Student: The target is a fungal trafficking protein particle complex subunit: MSSYYFAIVGATDNPIYETEIIPSSRSSALVDSNRQRDEHKHLNQFIIHAALDVVEEYQWNTTAMYLKSIDRFNEFYVSCFVTAGNVKFMLLHDQKSEDSIKQFFTEVYELYVKILMNPFYEKNSTITNPSFDNRIKLAARRFL

The starting binder is a nanobody: EVQLVESGGGLVQAGGSLRLSCVASGIDLEKNIMAWYRQPPGNERDWVATIYRKYTDYADSVKGRFTVSRDNAKNTLYLQMNSLEPEDTATYYCWDYNSKIWGQGTLVTVSS

Predicted complex (target, then binder):
Amino acid sequence: MSSYYFAIVGATDNPIYETEIIPSSRSSALVDSNRQRDEHKHLNQFIIHAALDVVEEYQWNTTAMYLKSIDRFNEFYVSCFVTAGNVKFMLLHDQKSEDSIKQFFTEVYELYVKILMNPFYEKNSTITNPSFDNRIKLAARRFL
Amino acid sequence: EVQLVESGGGLVQAGGSLRLSCVASGIDLEKNIMAWYRQPPGNERDWVATIYRKYTDYADSVKGRFTVSRDNAKNTLYLQMNSLEPEDTATYYCWDYNSKIWGQGTLVTVSS
Repeated sequence: MSSYYFAIVGATDNPIYETEIIPSSRSSALVDSNRQRDEHKHLNQFIIHAALDVVEEYQWNTTAMYLKSIDRFNEFYVSCFVTAGNVKFMLLHDQKSEDSIKQFFTEVYELYVKILMNPFYEKNSTITNPSFDNRIKLAARRFL
Repeated sequence: EVQLVESGGGLVQAGGSLRLSCVASGIDLEKNIMAWYRQPPGNERDWVATIYRKYTDYADSVKGRFTVSRDNAKNTLYLQMNSLEPEDTATYYCWDYNSKIWGQGTLVTVSS
């Protein structure tokens, strides 16, 4: 069963946040077993990590934050949004609508900025806030 | 058509070494996530190692002993297994995540 994978990667390529996203067009009842889920998460991390090398090359060619699709794996694409602080939003997906992906990243950016406004949040650290996680998942359901 | 054919298995004494090969056709190994799995007799199939582009990772039980590699010219995936232990006895499979295709497996038996 295919699902999307979303990650926020810090300025030193450290993981800040990650989640599996099941697009609303695909049934959640088809989620893989725990063993296959562990293998699936491991592989998604490889795809995202390899794509970060491509993001670095792409950044020299544009000033835009939304980089669109920067890498491909089979029928899946990796789209990227880079903040001024070099935090990367990475989405592994097969979404056909470029506008849907851009809307999702824009919503995530607004949510991320609110996290940065918290004086107790250490920049580039892991985000474990359940409200943030819920908001990301709601944004994914709305736009993806 | 994607095909994966493992070879190089056999009987080896504990502490010994083997190199497994997986010859691929119908895919480009350089572009794919490739992995080795093993199935001990009577047990479930366990992940061993993964390779994608320049990145590799290993199960804790084999780190420092096993090395996964790829020869792009031969379109062949390798697993170098050193310091083999009896618990490494299993049928070893190569797996292509992109196509979801498994090889037929090659048996490794490590005797004490």

What is the site like?

Tutor: It is mostly helical. The target's Leu43, Phe46, Ala50 and Phe73 offer hydrophobic surface, alongside polar Arg35, His42, Asp53, Asp71 and Asn74. Numbering is sequential along each chain, not an antibody scheme. All structures and binding changes here are computed, not measured.

Student: Could Ile33→Trp in the binder's CDR1, Tyr52→Trp in CDR2 and Tyr97→Lys in CDR3 tighten its hold?

Tutor: The starting binder has no reliable placement, so its contacts are unknown. The predicted hold is looser. This variant can't be placed either, leaving no structural explanation.

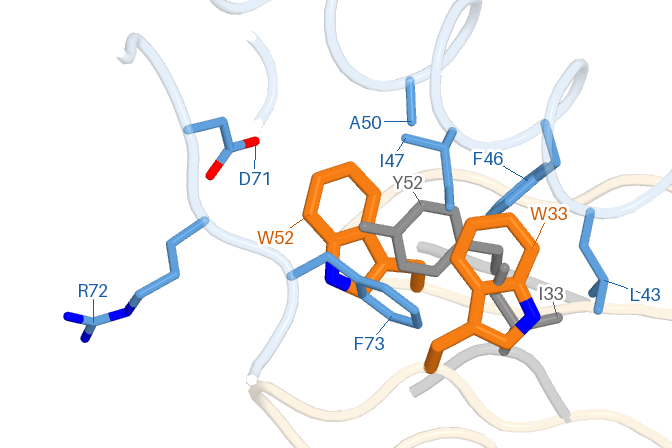
Tyr52→Trp and Ile33→Trp near target Phe46, Ile47 and Phe73, with old side chains gray, new ones orange and target residues blue. These views use one predicted model apiece and draw its polar contacts as dashes; the description keeps to bonds found in a majority of the models.

Student: Does Tyr52→Asn with Asp57→Ser, both in CDR2, bind less or more avidly than the parent sequence, our best so far?

Tutor: Less avidly, by prediction. With the pose still uncertain, neither edit can be singled out.

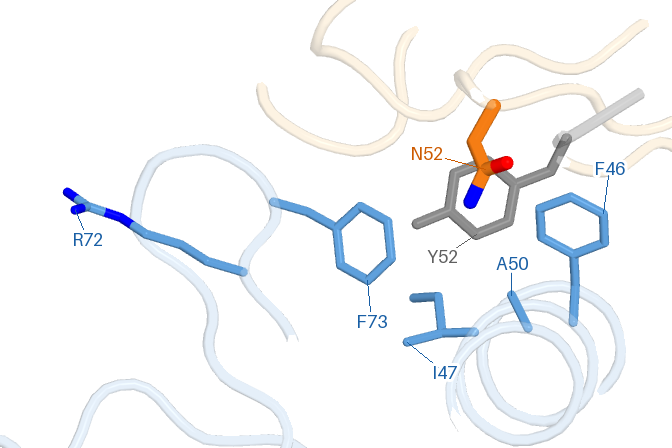
Tyr52→Asn near target Phe46, Ala50 and Phe73.

Student: Tell me whether Trp95→Asp in CDR3 gains or loses affinity.

Tutor: It loses predicted affinity. Trading a large aromatic for a charge might disturb the loop, but there are no dependable contacts to check.

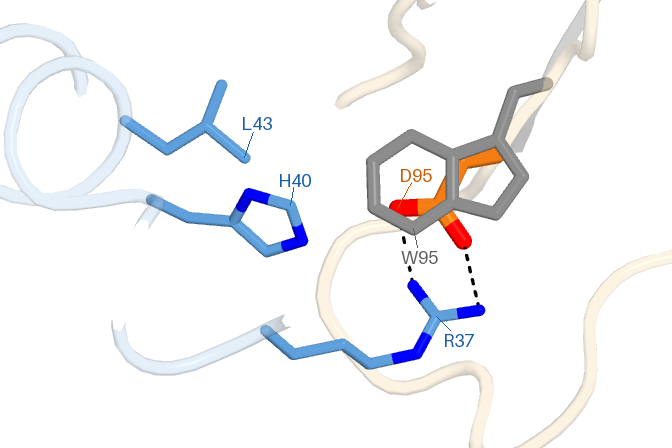
Trp95→Asp near target Arg37, His40 and Leu43.

Student: Could Ile33→Arg, Thr50→Arg and Tyr97→Asn, one in each CDR, give a tighter hold?

Tutor: No, the modelled hold is looser, again without a settled pose. The starting design remains the parent sequence.

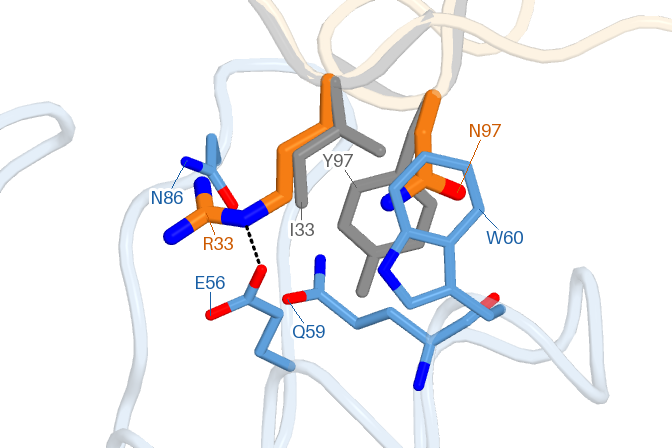
Ile33→Arg and Tyr97→Asn near target Glu56, Gln59 and Trp60, with the old binder laid onto the new pose.

Student: Does the Tyr55→Arg variant, in CDR2, bind less or more avidly?

Tutor: More avidly in the prediction, and it becomes the parent sequence. A defined pose appears: binder Arg55 lies against target Phe46, His49 and Ala50, hydrogen-bonds to the His49 backbone and forms a salt bridge with Asp53. Arginine probably suits this spot because its stem covers hydrophobic surface while its charged tip reaches the acid.

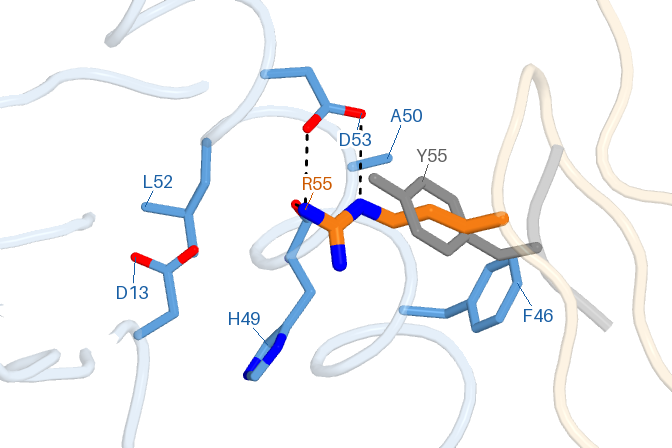
Tyr55→Arg near target Phe46, His49, Ala50 and Asp53.

Student: Does Asp57→Gln with Tyr97→Lys gain or lose affinity?

Tutor: Binder Asp57 rests against target His42 and Phe46, and Tyr97 against target Leu43 and Phe73. Predicted affinity falls sharply, and the pose becomes uncertain. Lysine may sit poorly on that hydrophobic pair, though either edit could be responsible.

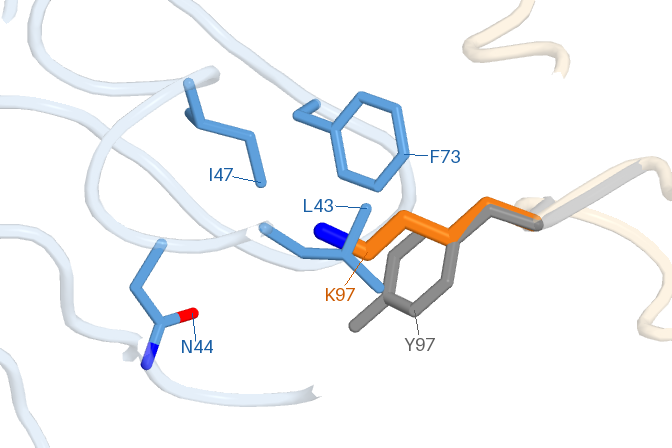
Tyr97→Lys near target Leu43 and Phe73, with the variant laid onto the earlier pose.

Student: Could Ile33→Gly with Tyr52→Lys tighten the hold?

Tutor: Binder Ile33 touches target Ile47 and Phe73, while Tyr52 covers target Phe46 and Ala50. The computed hold is far looser, with no reliable placement. Together the edits probably strip away hydrophobic packing.

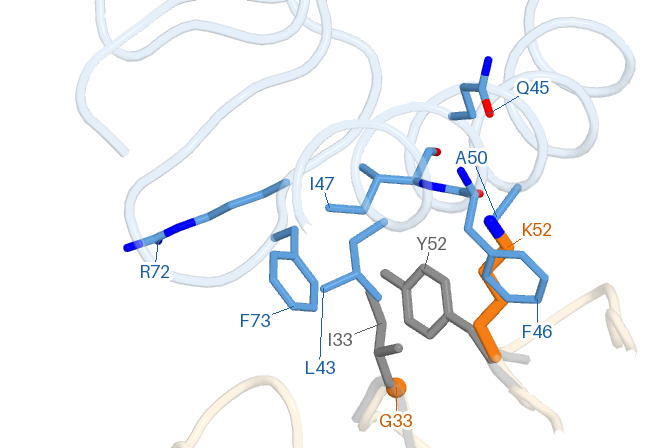
Tyr52→Lys and Ile33→Gly near target Phe46, Ile47 and Phe73, with the variant laid onto the earlier pose.

Student: Does Ser99→Ala in CDR3 bind less or more avidly?

Tutor: Ser99 makes no lasting contact with the target. The variant is predicted to bind more avidly, and the edit is kept. Ala99 makes none either, but binder Tyr52 gains a hydrogen bond to target Asp71, while Arg55 loses its packing against target His49. Any benefit is presumably indirect.

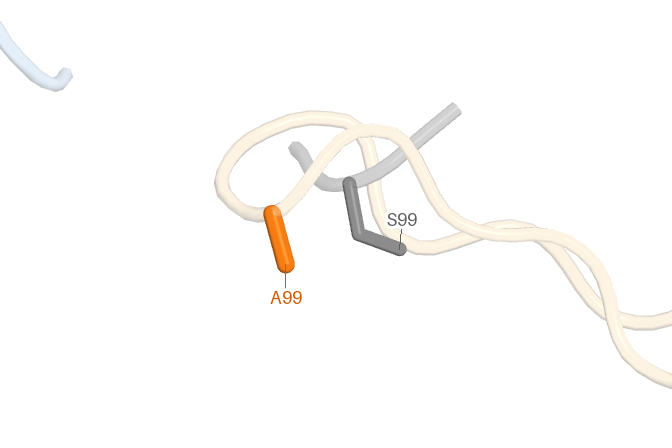
Ser99→Ala, with no target residue close enough to draw.

Student: Tell me whether Arg55→Ala with Tyr97→His gains or loses affinity.

Tutor: Binder Arg55 bonds to target Asp53 and His49 and touches Phe46 and Ala50; Tyr97 meets target Leu43 and Phe73. The variant loses predicted affinity. Both replacements keep the hydrophobic contacts, and binder Arg53 now touches target Val54, but position 55's salt bridge and hydrogen bond vanish. That is a likely cause, although His97 may contribute.

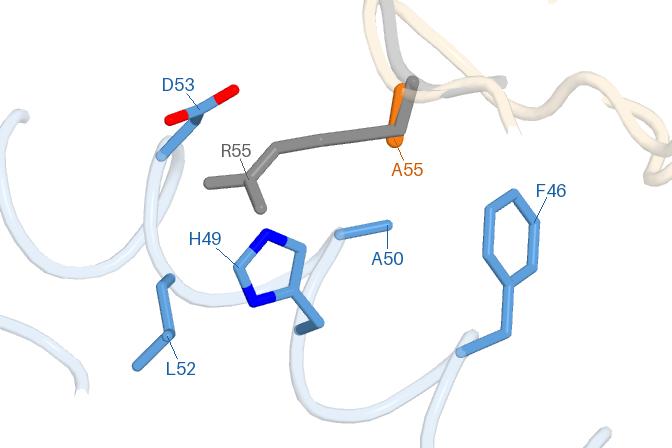
Arg55→Ala near target Phe46, Ala50 and Asp53.

Student: Could Arg55→Tyr alone, exchanging that same arginine, tighten the hold now?

Tutor: No, the predicted hold is looser, so arginine stays. Tyr55 touches target Phe46 and Ala50 and hydrogen-bonds to Asp53, which also gains a salt bridge from binder Lys54. However, the bond to the target's His49 backbone goes, as do hydrogen bonds from binder Tyr52 to target Asp71 and binder Asp57 to target His42. Like alanine, tyrosine seems to supply packing without replacing arginine's charged tip.

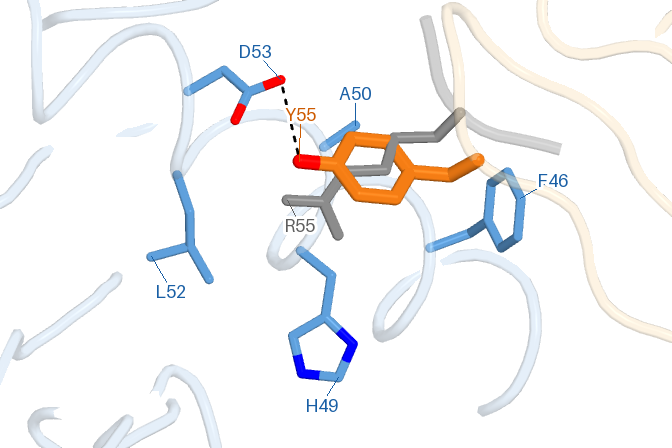
Arg55→Tyr near target Phe46, His49 and Asp53.

Student: Does Asp28→Ile in CDR1 with Thr56→Ser in CDR2 bind less or more avidly?

Tutor: Binder Asp28 has no stable target contact, and Thr56 only grazes target Phe46. Modelled binding is more avid, and both edits enter the parent sequence. The new residues are just as peripheral, and binder Asp57 loses its hydrogen bond to target His42, so the contacts don't explain the gain.

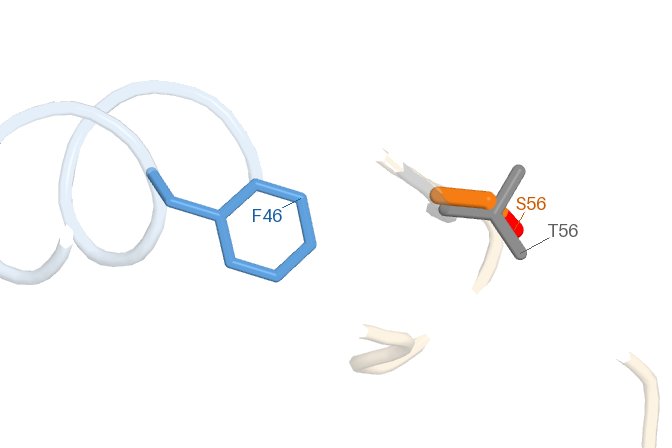
Thr56→Ser near target Phe46.

Student: Do Leu29→Val, Ile33→Met and Ser56→Thr together gain or lose affinity?

Tutor: Binder Leu29, in CDR1, has no consistent target partner; Ile33 touches target Leu43, Ile47 and Phe73; Ser56 brushes target Phe46. The variant gains predicted affinity, and all three carry forward.

Met33 meets target Leu43, Phe46 and Phe73, while Val29 and Thr56 stay peripheral. Binder Asp46 gains a salt bridge to target Arg35, and Thr50 a hydrogen bond to target His42. Binder Tyr52 takes over from Tyr97 against target Phe73 and gives up its bond to Asp71. Flexible methionine may let the surfaces settle together, but its effect isn't isolated.

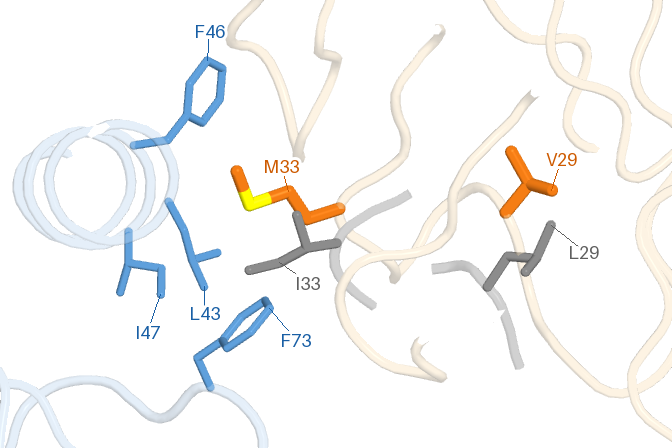
Ile33→Met and Leu29→Val, with target Leu43, Phe46, Ile47 and Phe73.

Student: Could Asn98→Trp in CDR3 give a tighter hold?

Tutor: Binder Asn98 lies against target Phe73 and hydrogen-bonds to Asn74 through both backbone and side chain. The predicted hold is far looser. Trp98 touches target Arg72, Phe73 and Asn74 but makes neither bond. Packing shifts elsewhere, and hydrogen bonds from binder Arg45 to target Arg35 and binder Thr50 to target His42 disappear. Extra bulk apparently can't replace well-aligned polar groups here.

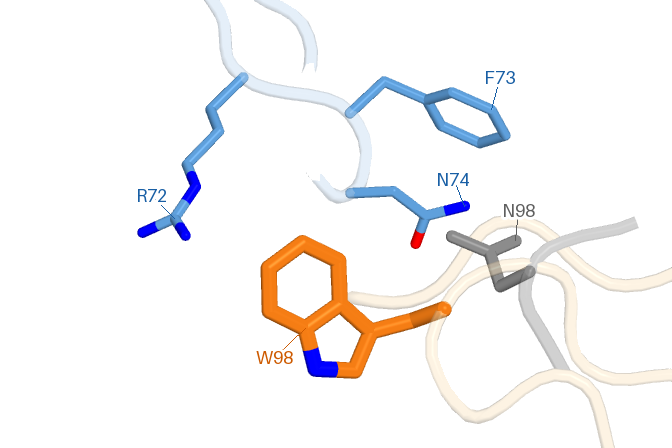
Asn98→Trp near target Arg72, Phe73 and Asn74.

Student: With Tyr52→Glu, Lys54→Arg and Tyr97→Ile, is binding less or more avid?

Tutor: Binder Tyr52 covers target Phe46, Ala50 and Phe73, Lys54 touches target Asp53, and Tyr97 touches target Leu43. Computed binding is much less avid, with no trustworthy pose. Putting glutamate against hydrophobic surface is a plausible cause, though the other edits may matter.

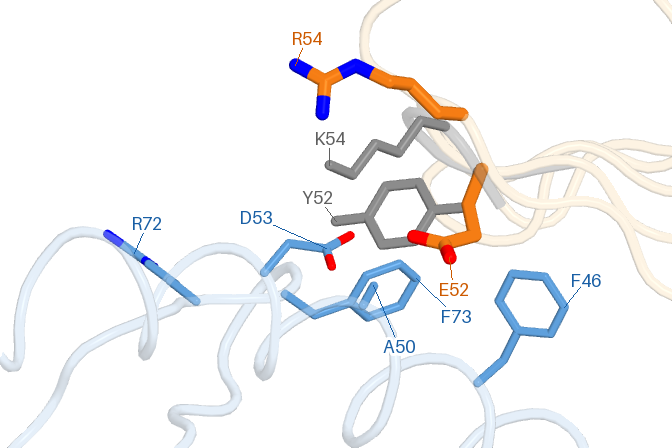
Tyr52→Glu and Lys54→Arg near target Phe46, Asp53 and Phe73, with the variant laid onto the earlier pose.

Student: Tell me whether Val29→Leu gains or loses affinity.

Tutor: Val29 has no persistent target contact. Predicted affinity is about unchanged, so valine stays. Leucine finds no partner either, which suggests that position 29 contributes little to the earlier three-edit gain.

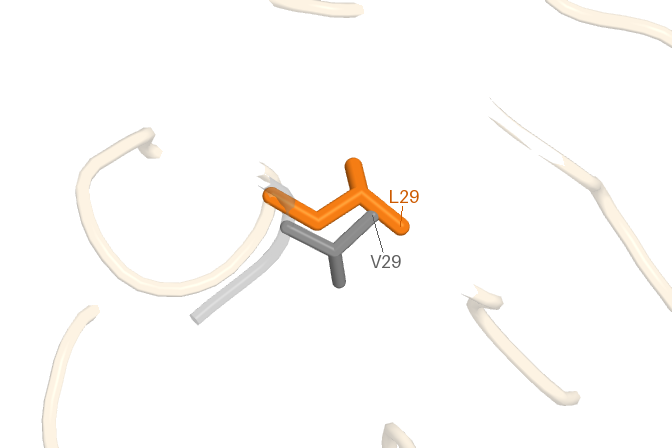
Val29→Leu, with no target residue close enough to draw.

Student: Which design is best overall?

Tutor: The one carrying Asp28→Ile, Leu29→Val, Ile33→Met, Tyr55→Arg and Ser99→Ala. It has a confidently modelled interface and is predicted to bind far better than the start: EVQLVESGGGLVQAGGSLRLSCVASGIIVEKNMMAWYRQPPGNERDWVATIYRKRTDYADSVKGRFTVSRDNAKNTLYLQMNSLEPEDTATYYCWDYNAKIWGQGTLVTVSS

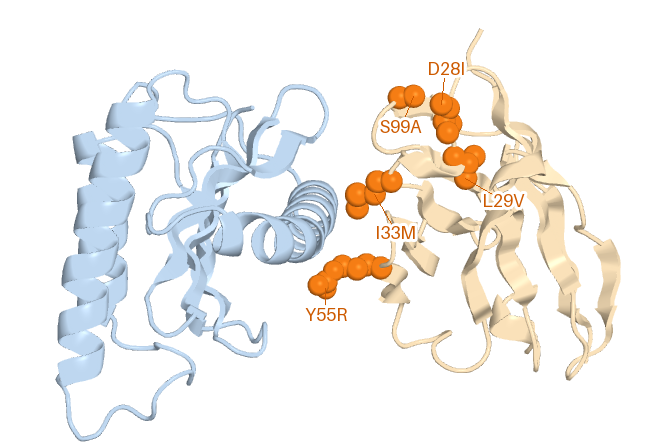
The final complex, with the target pale blue, the binder pale orange and side chains that differ from the start as orange spheres.

Student: What does this target want from a binder?

Tutor: The predictions most clearly favor arginine at binder position 55, reaching target Asp53 and the His49 backbone. At 98 they favor a small polar asparagine paired with target Asn74. Over the target's Leu43, Phe46, Ala50 and Phe73, they favor hydrophobic or aromatic side chains, here binder Met33, Tyr52 and Tyr97, though that evidence comes from combined edits.

Polar contacts complete the modelled interface. The binder's framework Glu44, Asp46 and Arg45 backbone engage target Arg35, its Trp47 and Thr50 hydrogen-bond to target His42, and its Arg53 pairs with target Asp71.

The predictions disfavor losing the arginine at 55, putting bulky tryptophan at 98 or aspartate at 95, and combinations that place charges at 33, 52 or 97.